Nanobody mutations at a strand-and-loop site on elongation factor P

This site on elongation factor P from Alphaproteobacteria presents several kinds of chemistry in a small area. Its strands and loops place hydrophobic leucine and isoleucine among serine and threonine hydroxyls and the positive charges of arginine and lysine. A binder, here a nanobody, has to cover the nonpolar surface while making up for the water it strips from the polar groups.

Target sequence: MTHKTALLAACGLALFGAQAAHADDARDRIGTLPQGRYECGLPGDATGRAWVVDPAYNFTISSASRYISAEGKGTYLMTGRDVIFTRGPMKNMRMRRHASGLLQQVNAEGELGRLRCHRVGD

Starting nanobody: QVQLQESGGGLVQAGGSLRLSCVASGRTLRLDENVWFRQAPGKERKFVAAIVDDDTYYAESVKGRFTISRDNAKNTVHLQMNSLKPEDTAVYYCHSYSLESDSEYWGKGTQVTVSS

Folding the sequences together gives this model.
């Protein structure tokens, strides 16, 4: 429920007396991924394929804290620019969110990996 | 309905410590993800720390200084804040998510002010 307009802080709005855009879950300024479907893929091989979709990694962000995948549902955190899947089939996956909105896998050493995901719709 | 209430905020000198608490009250409901956020004046609300089951997560700016913990018997989450800096000045909010209810819950916030 974090949004471009939800840059507003719920409690910050309460401090303004006249502002009331707080605590309304999705309007909050918490760091969350935009809701919707995400498709993931890998770079192609040396034989010329540019990008290979891997539907097994696809997921849907369904709320400020939840995701759904083909294998089940779970939760995530957005800890700044990193997304960490904390429960469910994707548990322990970590992704870096770039300014474009592109997500890129981060390996255990903190290095960017090959898997890339992007939001494709609702 | 679950209600979250923060306490333990206040004014402290730089280098000092505070311990925040977030108490969940109302009907008994398992809270599966527990998060502290903070919001400094004029800035976006930012992640501070989370505890999910036994796993803990920290923002880089607080790693090594802050510790999150949970007491399930008391439905209480704590944030121990050590080596406080003026940059830690903010309203601190607790947030919880329950898989059982598929709902998120927020506290009203507690002010932390760190003077130099």
């Amino acid at each position: 429920m974090t949004h471009k307009t939800a840059l507003l802080a719920a409690c910050g709005l309460a401090l303004f007396g006249a502002q009331a855009a707080h605590a309304d879950d999705a309007r909050d300024r918490i760091g969350t991924l935009p809701q919707g479907r995400y498709e993931c893929g890998l770079p192609g091989d040396a034989t010329g394929r540019a990008w290979v979709v891997d539907p097994a990694y696809n997921f849907t962000i369904s709320s400020a804290s939840r995701y759904i995948s083909a294998e089940g549902k779970g939760t995530y955190l957005m800890t700044g620019r990193d997304v960490i899947f904390t429960r469910g089939p994707m548990k322990n996956m970590r992704m870096r969110r770039h300014a474009s909105g592109l997500l890129q896998q981060v390996n255990a050493e903190g290095e960017l990996g090959r898997l890339r995901c992007h939001r494709v719709g609702d | 309905q679950v209600q979250l209430q923060e306490s333990g905020g206040g004014l402290v000198q730089a280098g000092g410590s505070l311990r925040l608490s977030c108490v969940a009250s109302g009907r008994t409901l398992r809270l599966d993800e527990n998060v502290w956020f903070r919001q400094a004046p004029g800035k976006e609300r930012k992640f501070v720390a989370a505890i999910v089951d036994d796993d803990t997560y920290y923002a880089e700016s607080v790693k090594g200084r802050f510790t999150i913990s949970r007491d399930n018997a008391k439905n209480t989450v704590h944030l121990q804040m050590n080596s406080l800096k003026p940059e830690d000045t903010a309203v601190y909010y607790c947030h919880s998510y329950s898989l059982e209810s598929d709902s998120e819950y927020w506290g009203k916030g507690t002010q932390v002010t760190v003077s130099s």

All structures and outcomes here are computed, so experiments might show different effects on binding. Residues are numbered sequentially along each chain, without an antibody numbering scheme. Each step mutates the best design so far and is compared with it.

The first step, Asp55Leu in the binder's CDR2, is predicted to weaken binding greatly. Asp55 has no stable contact with the target in the starting design, yet the leucine variant cannot be placed reliably on the site. A hydrophobic side chain may suit this part of the loop poorly, but the contacts do not explain the loss. The starting design is kept.

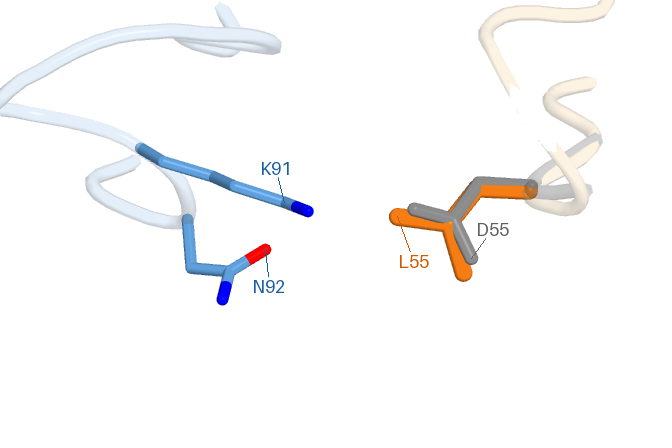
Asp55Leu laid onto the earlier pose, with the old side chain in gray, the new one in orange and target Lys91 and Asn92 in blue. Here and below, any dashes link polar atoms that lie close in one sampled model; the discussion ignores those that don't recur across predictions.

Glu104Asn in CDR3 is predicted to strengthen binding. The glutamate rests against target Ala64 and hydrogen-bonds to Ser65, whereas the shorter, neutral asparagine only grazes these residues and Thr32. The pose shifts: binder Glu33 and Asp102 gain hydrogen bonds to target Thr86 and Ser63 respectively, and binder Leu99 meets Thr75, while binder Ala50 eases off Leu77 and Tyr97 leaves Thr75. The benefit probably comes from this resettling. Asn104 is carried forward.

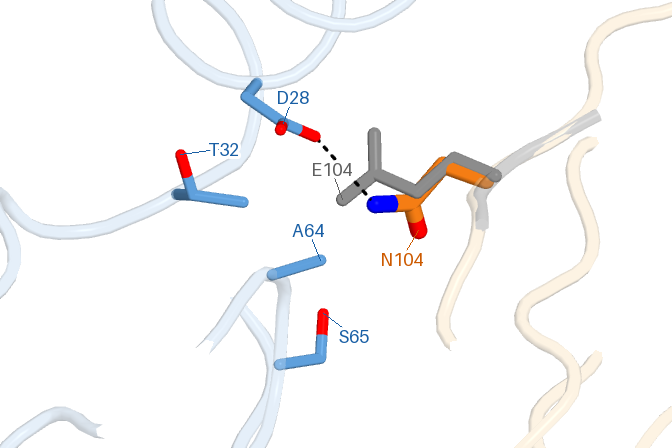
Glu104Asn near target Thr32, Ala64 and Ser65, with the old binder laid onto the new pose.

With Tyr97Ala in CDR3, the modelled interaction gets much weaker. The tyrosine lies against target Ser65 and hydrogen-bonds to Arg66, and without it no dependable binding arrangement emerges. A methyl group presumably cannot span the distance that the ring and its hydroxyl cover. Tyr97 stays.

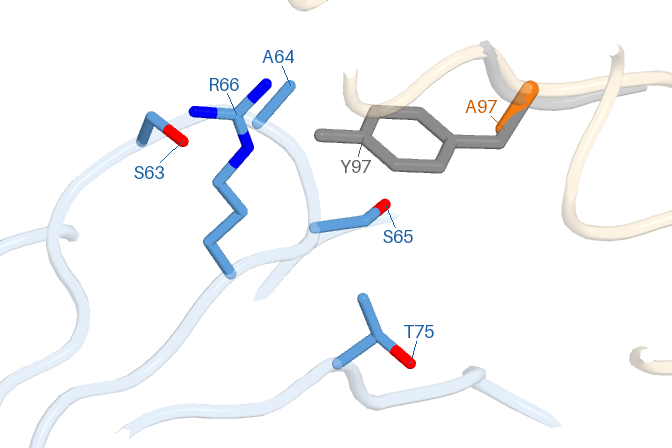
Tyr97Ala laid onto the earlier pose, beside target Ser65, Arg66 and Thr75.

For Tyr57Phe in CDR2, the predicted effect is negative. Both rings sit against target Ile84 and Thr86, so the contacts leave the difference unexplained. Since only the hydroxyl is removed, a polar tip may suit the partly polar surroundings. The tyrosine is retained.

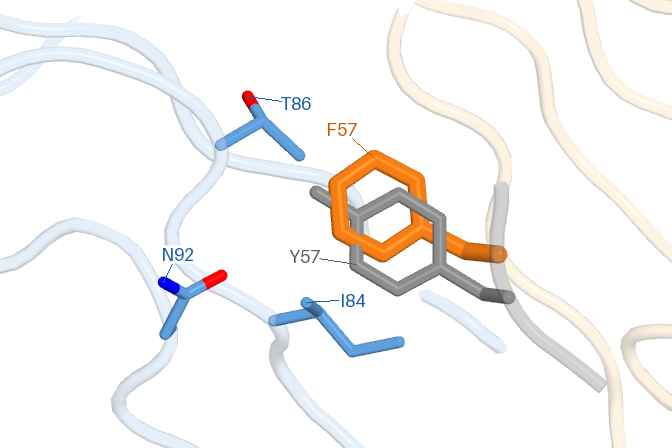
Tyr57Phe with target Ile84, Thr86 and Asn92.

Ala50Phe in CDR2 is predicted to weaken binding sharply. Alanine just brushes target Leu77, and the phenylalanine variant has no well-defined position on the target. Although an aromatic ring is a reasonable partner for leucine, there is probably too little room for one here. Ala50 remains.

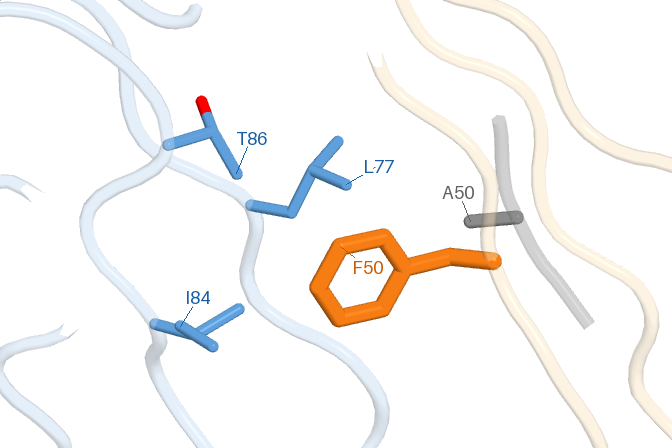
Ala50Phe with target Leu77, Ile84 and Thr86.

Val52Trp, also in CDR2, has a strongly negative predicted effect. The compact valine fits against target Thr86, while tryptophan leaves the placement of the binder uncertain. The large indole may hold the loop away from the target strand, disturbing neighbouring contacts too. Valine is kept.

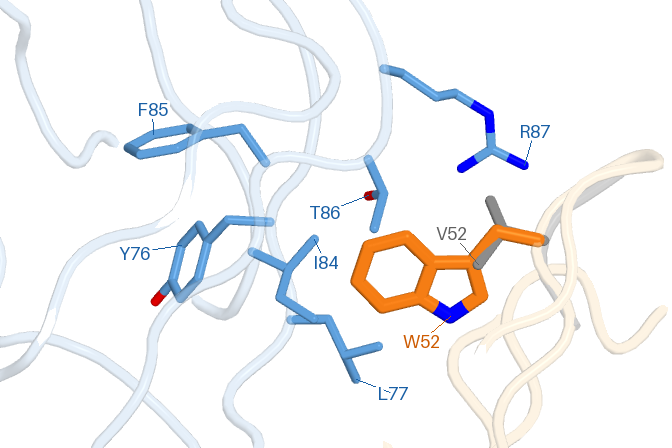
Val52Trp laid onto the earlier pose, near target Leu77, Ile84, Thr86 and Arg87.

Asp53Thr in CDR2 makes the modelled interaction weaker. A salt bridge with target Arg87 becomes a hydrogen bond, and the backbone of binder Asp32 loses its own hydrogen bond to that arginine. A neutral hydroxyl appears to be a poorer partner than a carboxylate for the positive guanidinium group, and Asp53 stays.

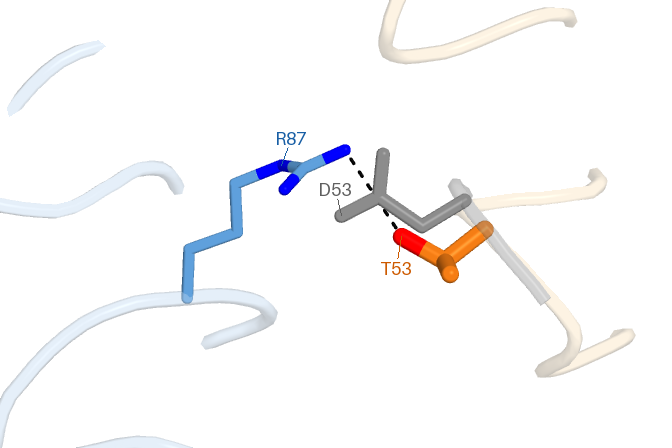
Asp53Thr beside target Arg87.

Glu33Gln in CDR1 makes the modelled interaction stronger. Glutamine preserves the hydrogen bonds to target Thr75 and Thr86 and adds one to the backbone of Tyr76. An amide can donate as well as accept hydrogen bonds and costs less to bury than a carboxylate, which likely suits this uncharged patch. Binder Val35 and Phe47 also come against target Leu77, and binder Tyr97 returns to Thr75, although the backbone bond from binder Asp32 to Arg87 is lost. Gln33 joins Asn104 in the best design so far.

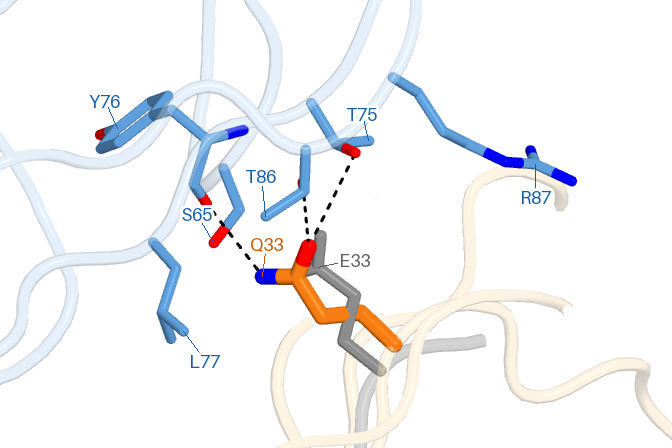
Glu33Gln among target Thr75, Tyr76, Leu77 and Thr86.

Leu99Tyr in CDR3 leaves predicted binding about the same. Tyrosine keeps the leucine's contact with target Thr75, leans on Arg66 and hydrogen-bonds to it through the binder backbone. Binder Tyr97 also bonds to Arg66 but leaves Thr75, and binder Phe47 and Val52 part from Leu77 and Arg87 respectively. Gains and losses seem to cancel, and Leu99 is kept.

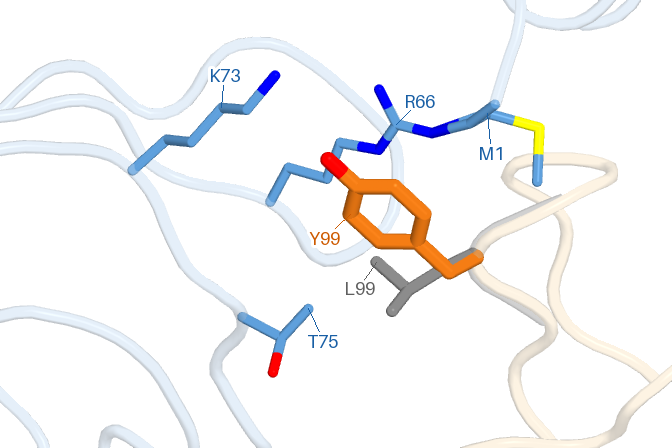
Leu99Tyr near target Arg66, Lys73 and Thr75, with the old binder laid onto the new pose.

Tyr97Lys in CDR3 is predicted to weaken binding. The ring spans target Ala64, Ser65 and Thr75, whereas lysine engages only Ala64, touching it and hydrogen-bonding to its backbone. The pose moves, bringing binder His95 to target Ile30 and binder Asp102 to Ala64. In exchange, the binder loses the Asp32 salt bridge to Arg87, the Gln33 bond to Thr75 and the Phe47 contact with Leu77. A flexible, charged chain seems a poor substitute for the broad ring, and the mutation is dropped.

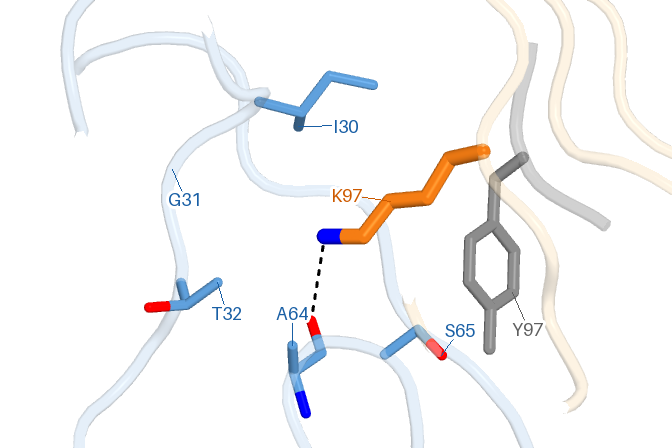
Tyr97Lys near target Ile30, Ala64 and Ser65, with the old binder laid onto the new pose.

For Gln33Ile in CDR1, the predicted effect is negative. Isoleucine touches target Thr75, but its side chain cannot make the glutamine's hydrogen bonds to Thr75, Thr86 and the Tyr76 backbone. Binder Leu99 gains contact with Arg66, while binder Val52, Tyr97 and Asn104 lose their respective links to Arg87, Thr75 and Ser65. Nonpolar contact apparently does not repay the missing hydrogen bonds. Gln33 stays.

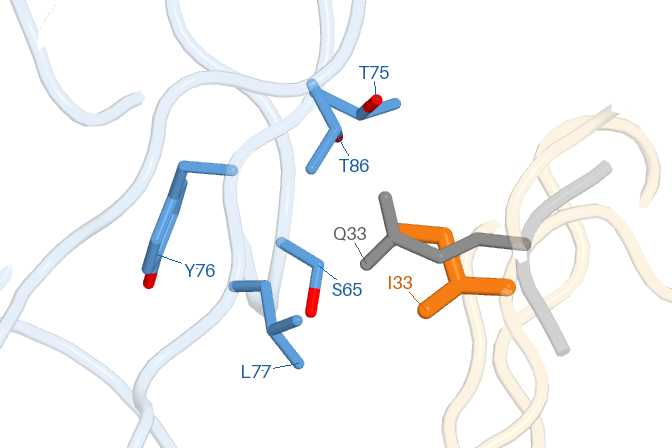
Gln33Ile among target Thr75, Tyr76, Leu77 and Thr86.

With Ala50Glu in CDR2, the modelled interaction gets far weaker. Alanine now sits against target Leu77, and the glutamate variant finds no convincing pose. Burying a charge beside leucine would be costly, but as phenylalanine also fares badly, size is the likelier common cause. Alanine is retained.

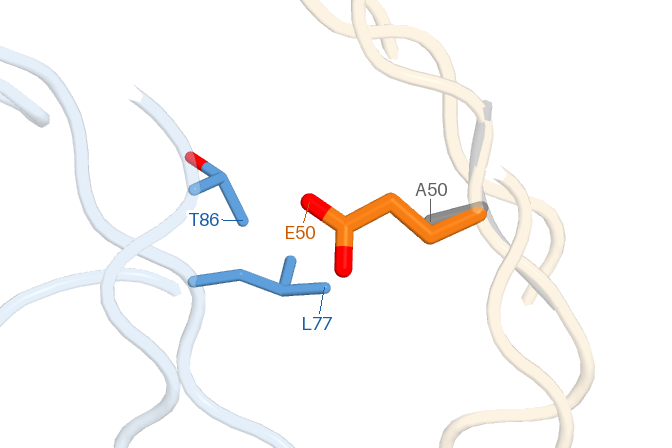
Ala50Glu laid onto the earlier pose, beside target Leu77 and Thr86.

Leu31Asn in CDR1 has a positive predicted effect. Leucine makes no lasting target contact, whereas the backbone of Asn31 hydrogen-bonds to target Arg87. Binder Leu99 also spreads onto target Arg66, Lys73 and Gly74, though binder Asp32 loses its salt bridge to Arg87 and Asn104 its hydrogen bond to Ser65. Because the new bond uses the main chain, asparagine may act indirectly, by favouring a different loop shape. The best design so far now carries Leu31Asn/Glu33Gln/Glu104Asn.

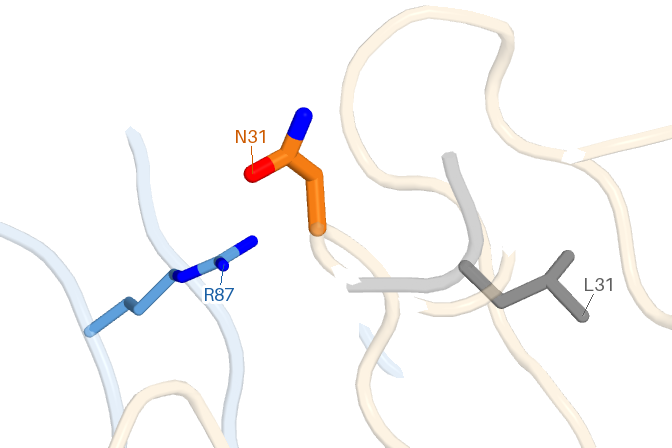
Leu31Asn beside target Arg87, with the old binder laid onto the new pose.

Tyr57Thr in CDR2 is predicted to weaken binding. Tyrosine covers target Leu77, Ile84 and Thr86, while threonine rests only on Ile84 and hydrogen-bonds to the Thr86 backbone. In the shifted pose, binder Gln33, Phe47 and Asp55 settle against Thr86, Ile84 and Arg87 respectively, but the binder loses the Asn31 bond to Arg87 and the contacts of Phe47 with Thr79 and Tyr97 with Thr75. Threonine is probably too small to cover the hydrophobic patch, and it is not adopted.

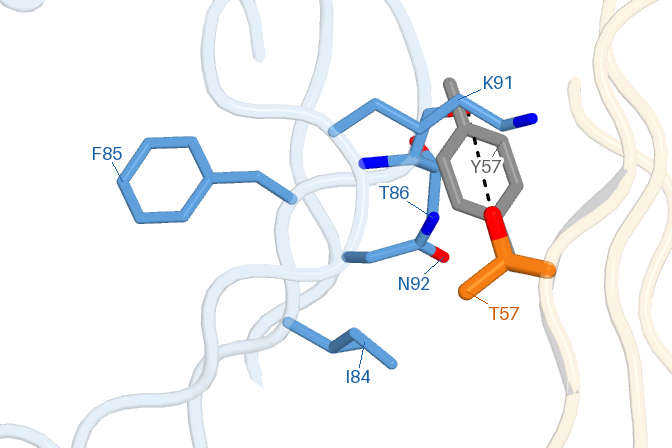
Tyr57Thr near target Ile84, Phe85 and Thr86, with the old binder laid onto the new pose.

Tyr57Asp, at the same position, makes the modelled interaction much weaker. With the ring gone from target Leu77, Ile84 and Thr86, the binder has no reliable placement. Aspartate both removes surface and brings a charge to largely nonpolar neighbours, which may explain why its loss is so large. Tyr57 remains.

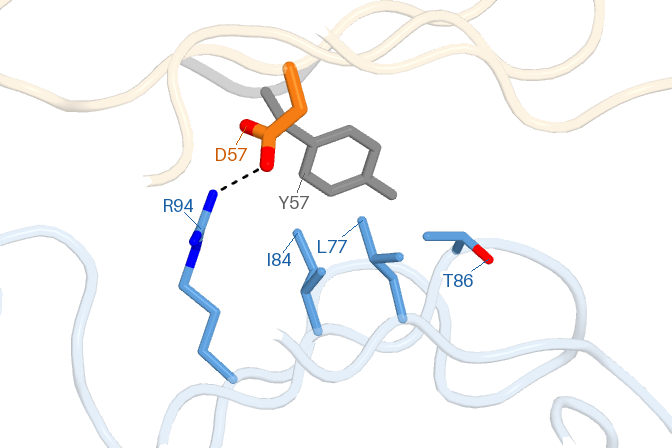
Tyr57Asp with target Leu77, Ile84, Thr86 and Arg94.

For Asp55His in CDR2, the predicted effect is neutral. In the best design so far, Asp55 forms a salt bridge with target Lys91, a residue that histidine hardly reaches. The bridge therefore seems to contribute little, as is common for ion pairs exposed to water. Asp55 is kept.

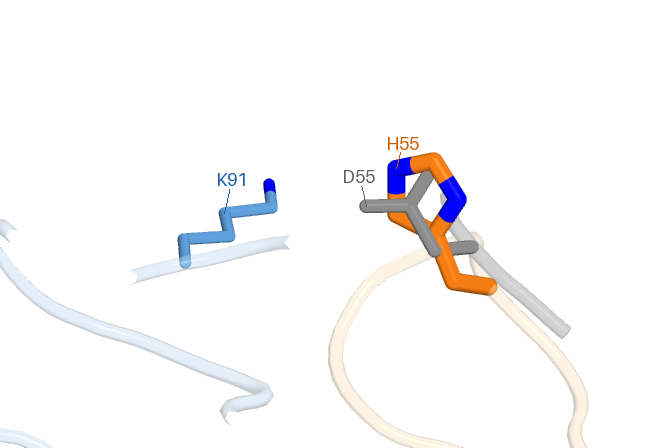
Asp55His beside target Lys91.

Leu99Tyr, now tried with Asn31 present, is predicted to weaken binding. Here the CDR3 leucine lies across target Arg66, Lys73, Gly74 and Thr75. Tyrosine again makes its backbone hydrogen bond to Arg66 and touches Arg66 and Thr75, but it gives up Lys73 and Gly74, and the pose shifts. The previously neutral mutation probably costs more because leucine now has more contacts to lose. Leu99 stays.

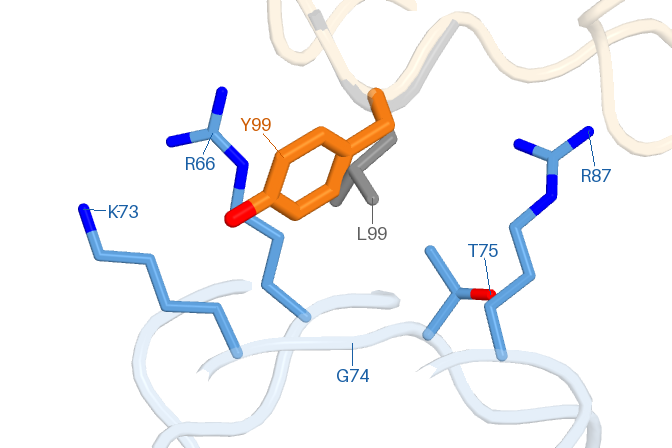
Leu99Tyr near target Arg66, Lys73, Gly74 and Thr75, with the old binder laid onto the new pose.

Asp53Glu in CDR2 leaves the modelled interaction essentially unchanged. The longer side chain keeps the salt bridge to target Arg87, lies along that residue and also pairs with Lys91, while binder Glu100 gains a bridge to Arg87. Taken with the threonine result, this suggests that the negative charge matters more than its reach or any added ion pairs. Asp53 is retained.

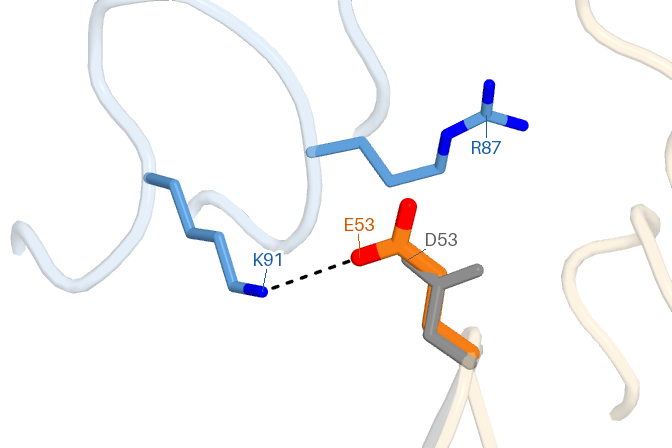
Asp53Glu near target Arg87 and Lys91, with the old binder laid onto the new pose.

The best design overall is Leu31Asn/Glu33Gln/Glu104Asn. It is predicted to bind far more strongly than the starting nanobody, and its interface is modelled with confidence.

Final sequence: QVQLQESGGGLVQAGGSLRLSCVASGRTLRNDQNVWFRQAPGKERKFVAAIVDDDTYYAESVKGRFTISRDNAKNTVHLQMNSLKPEDTAVYYCHSYSLESDSNYWGKGTQVTVSS

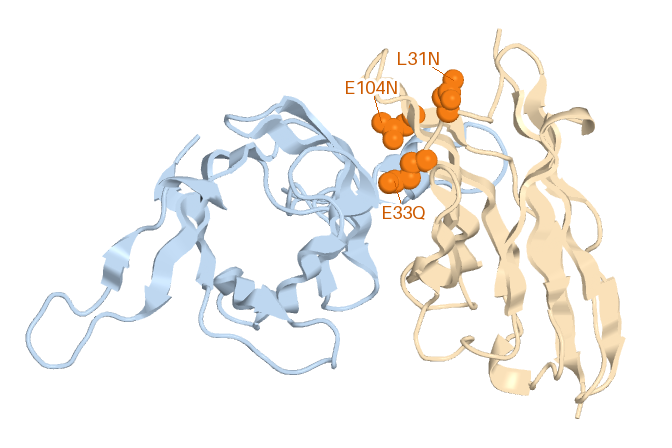
The whole final complex, with the target in pale blue, the binder in pale orange and the Leu31Asn/Glu33Gln/Glu104Asn side chains as orange spheres.

Over the target's strands, the predictions favor a binder that combines neutral hydrogen bonding with close-fitting nonpolar contact. Glutamine at binder position 33 serves target Thr75, Thr86 and the Tyr76 backbone better than glutamate or isoleucine. Around target Leu77, Ile84 and Thr86, the preferred binder residues are tyrosine at 57, hydroxyl included, and the small Ala50 and Val52. Framework Phe47 adds contact with target Leu77 and Thr79, though it is never varied. In CDR3, the Tyr97 ring covers target Ser65 and Thr75, and Leu99 covers Arg66 and Lys73 through Thr75.

At the target's arginines, the favored design offers Arg87 an acidic side chain at binder position 53 and the backbone of Asn31, and it pairs Arg66 with binder Asp102, also never varied. Asparagine is preferred to glutamate at 104, although it ends with no firm contact of its own. The predictions argue against bulk at 50 or 52, acidic residues at 50 or 57, leucine at 55 and the loss of either tyrosine ring, and they show no clear reward for salt bridges to target Lys91.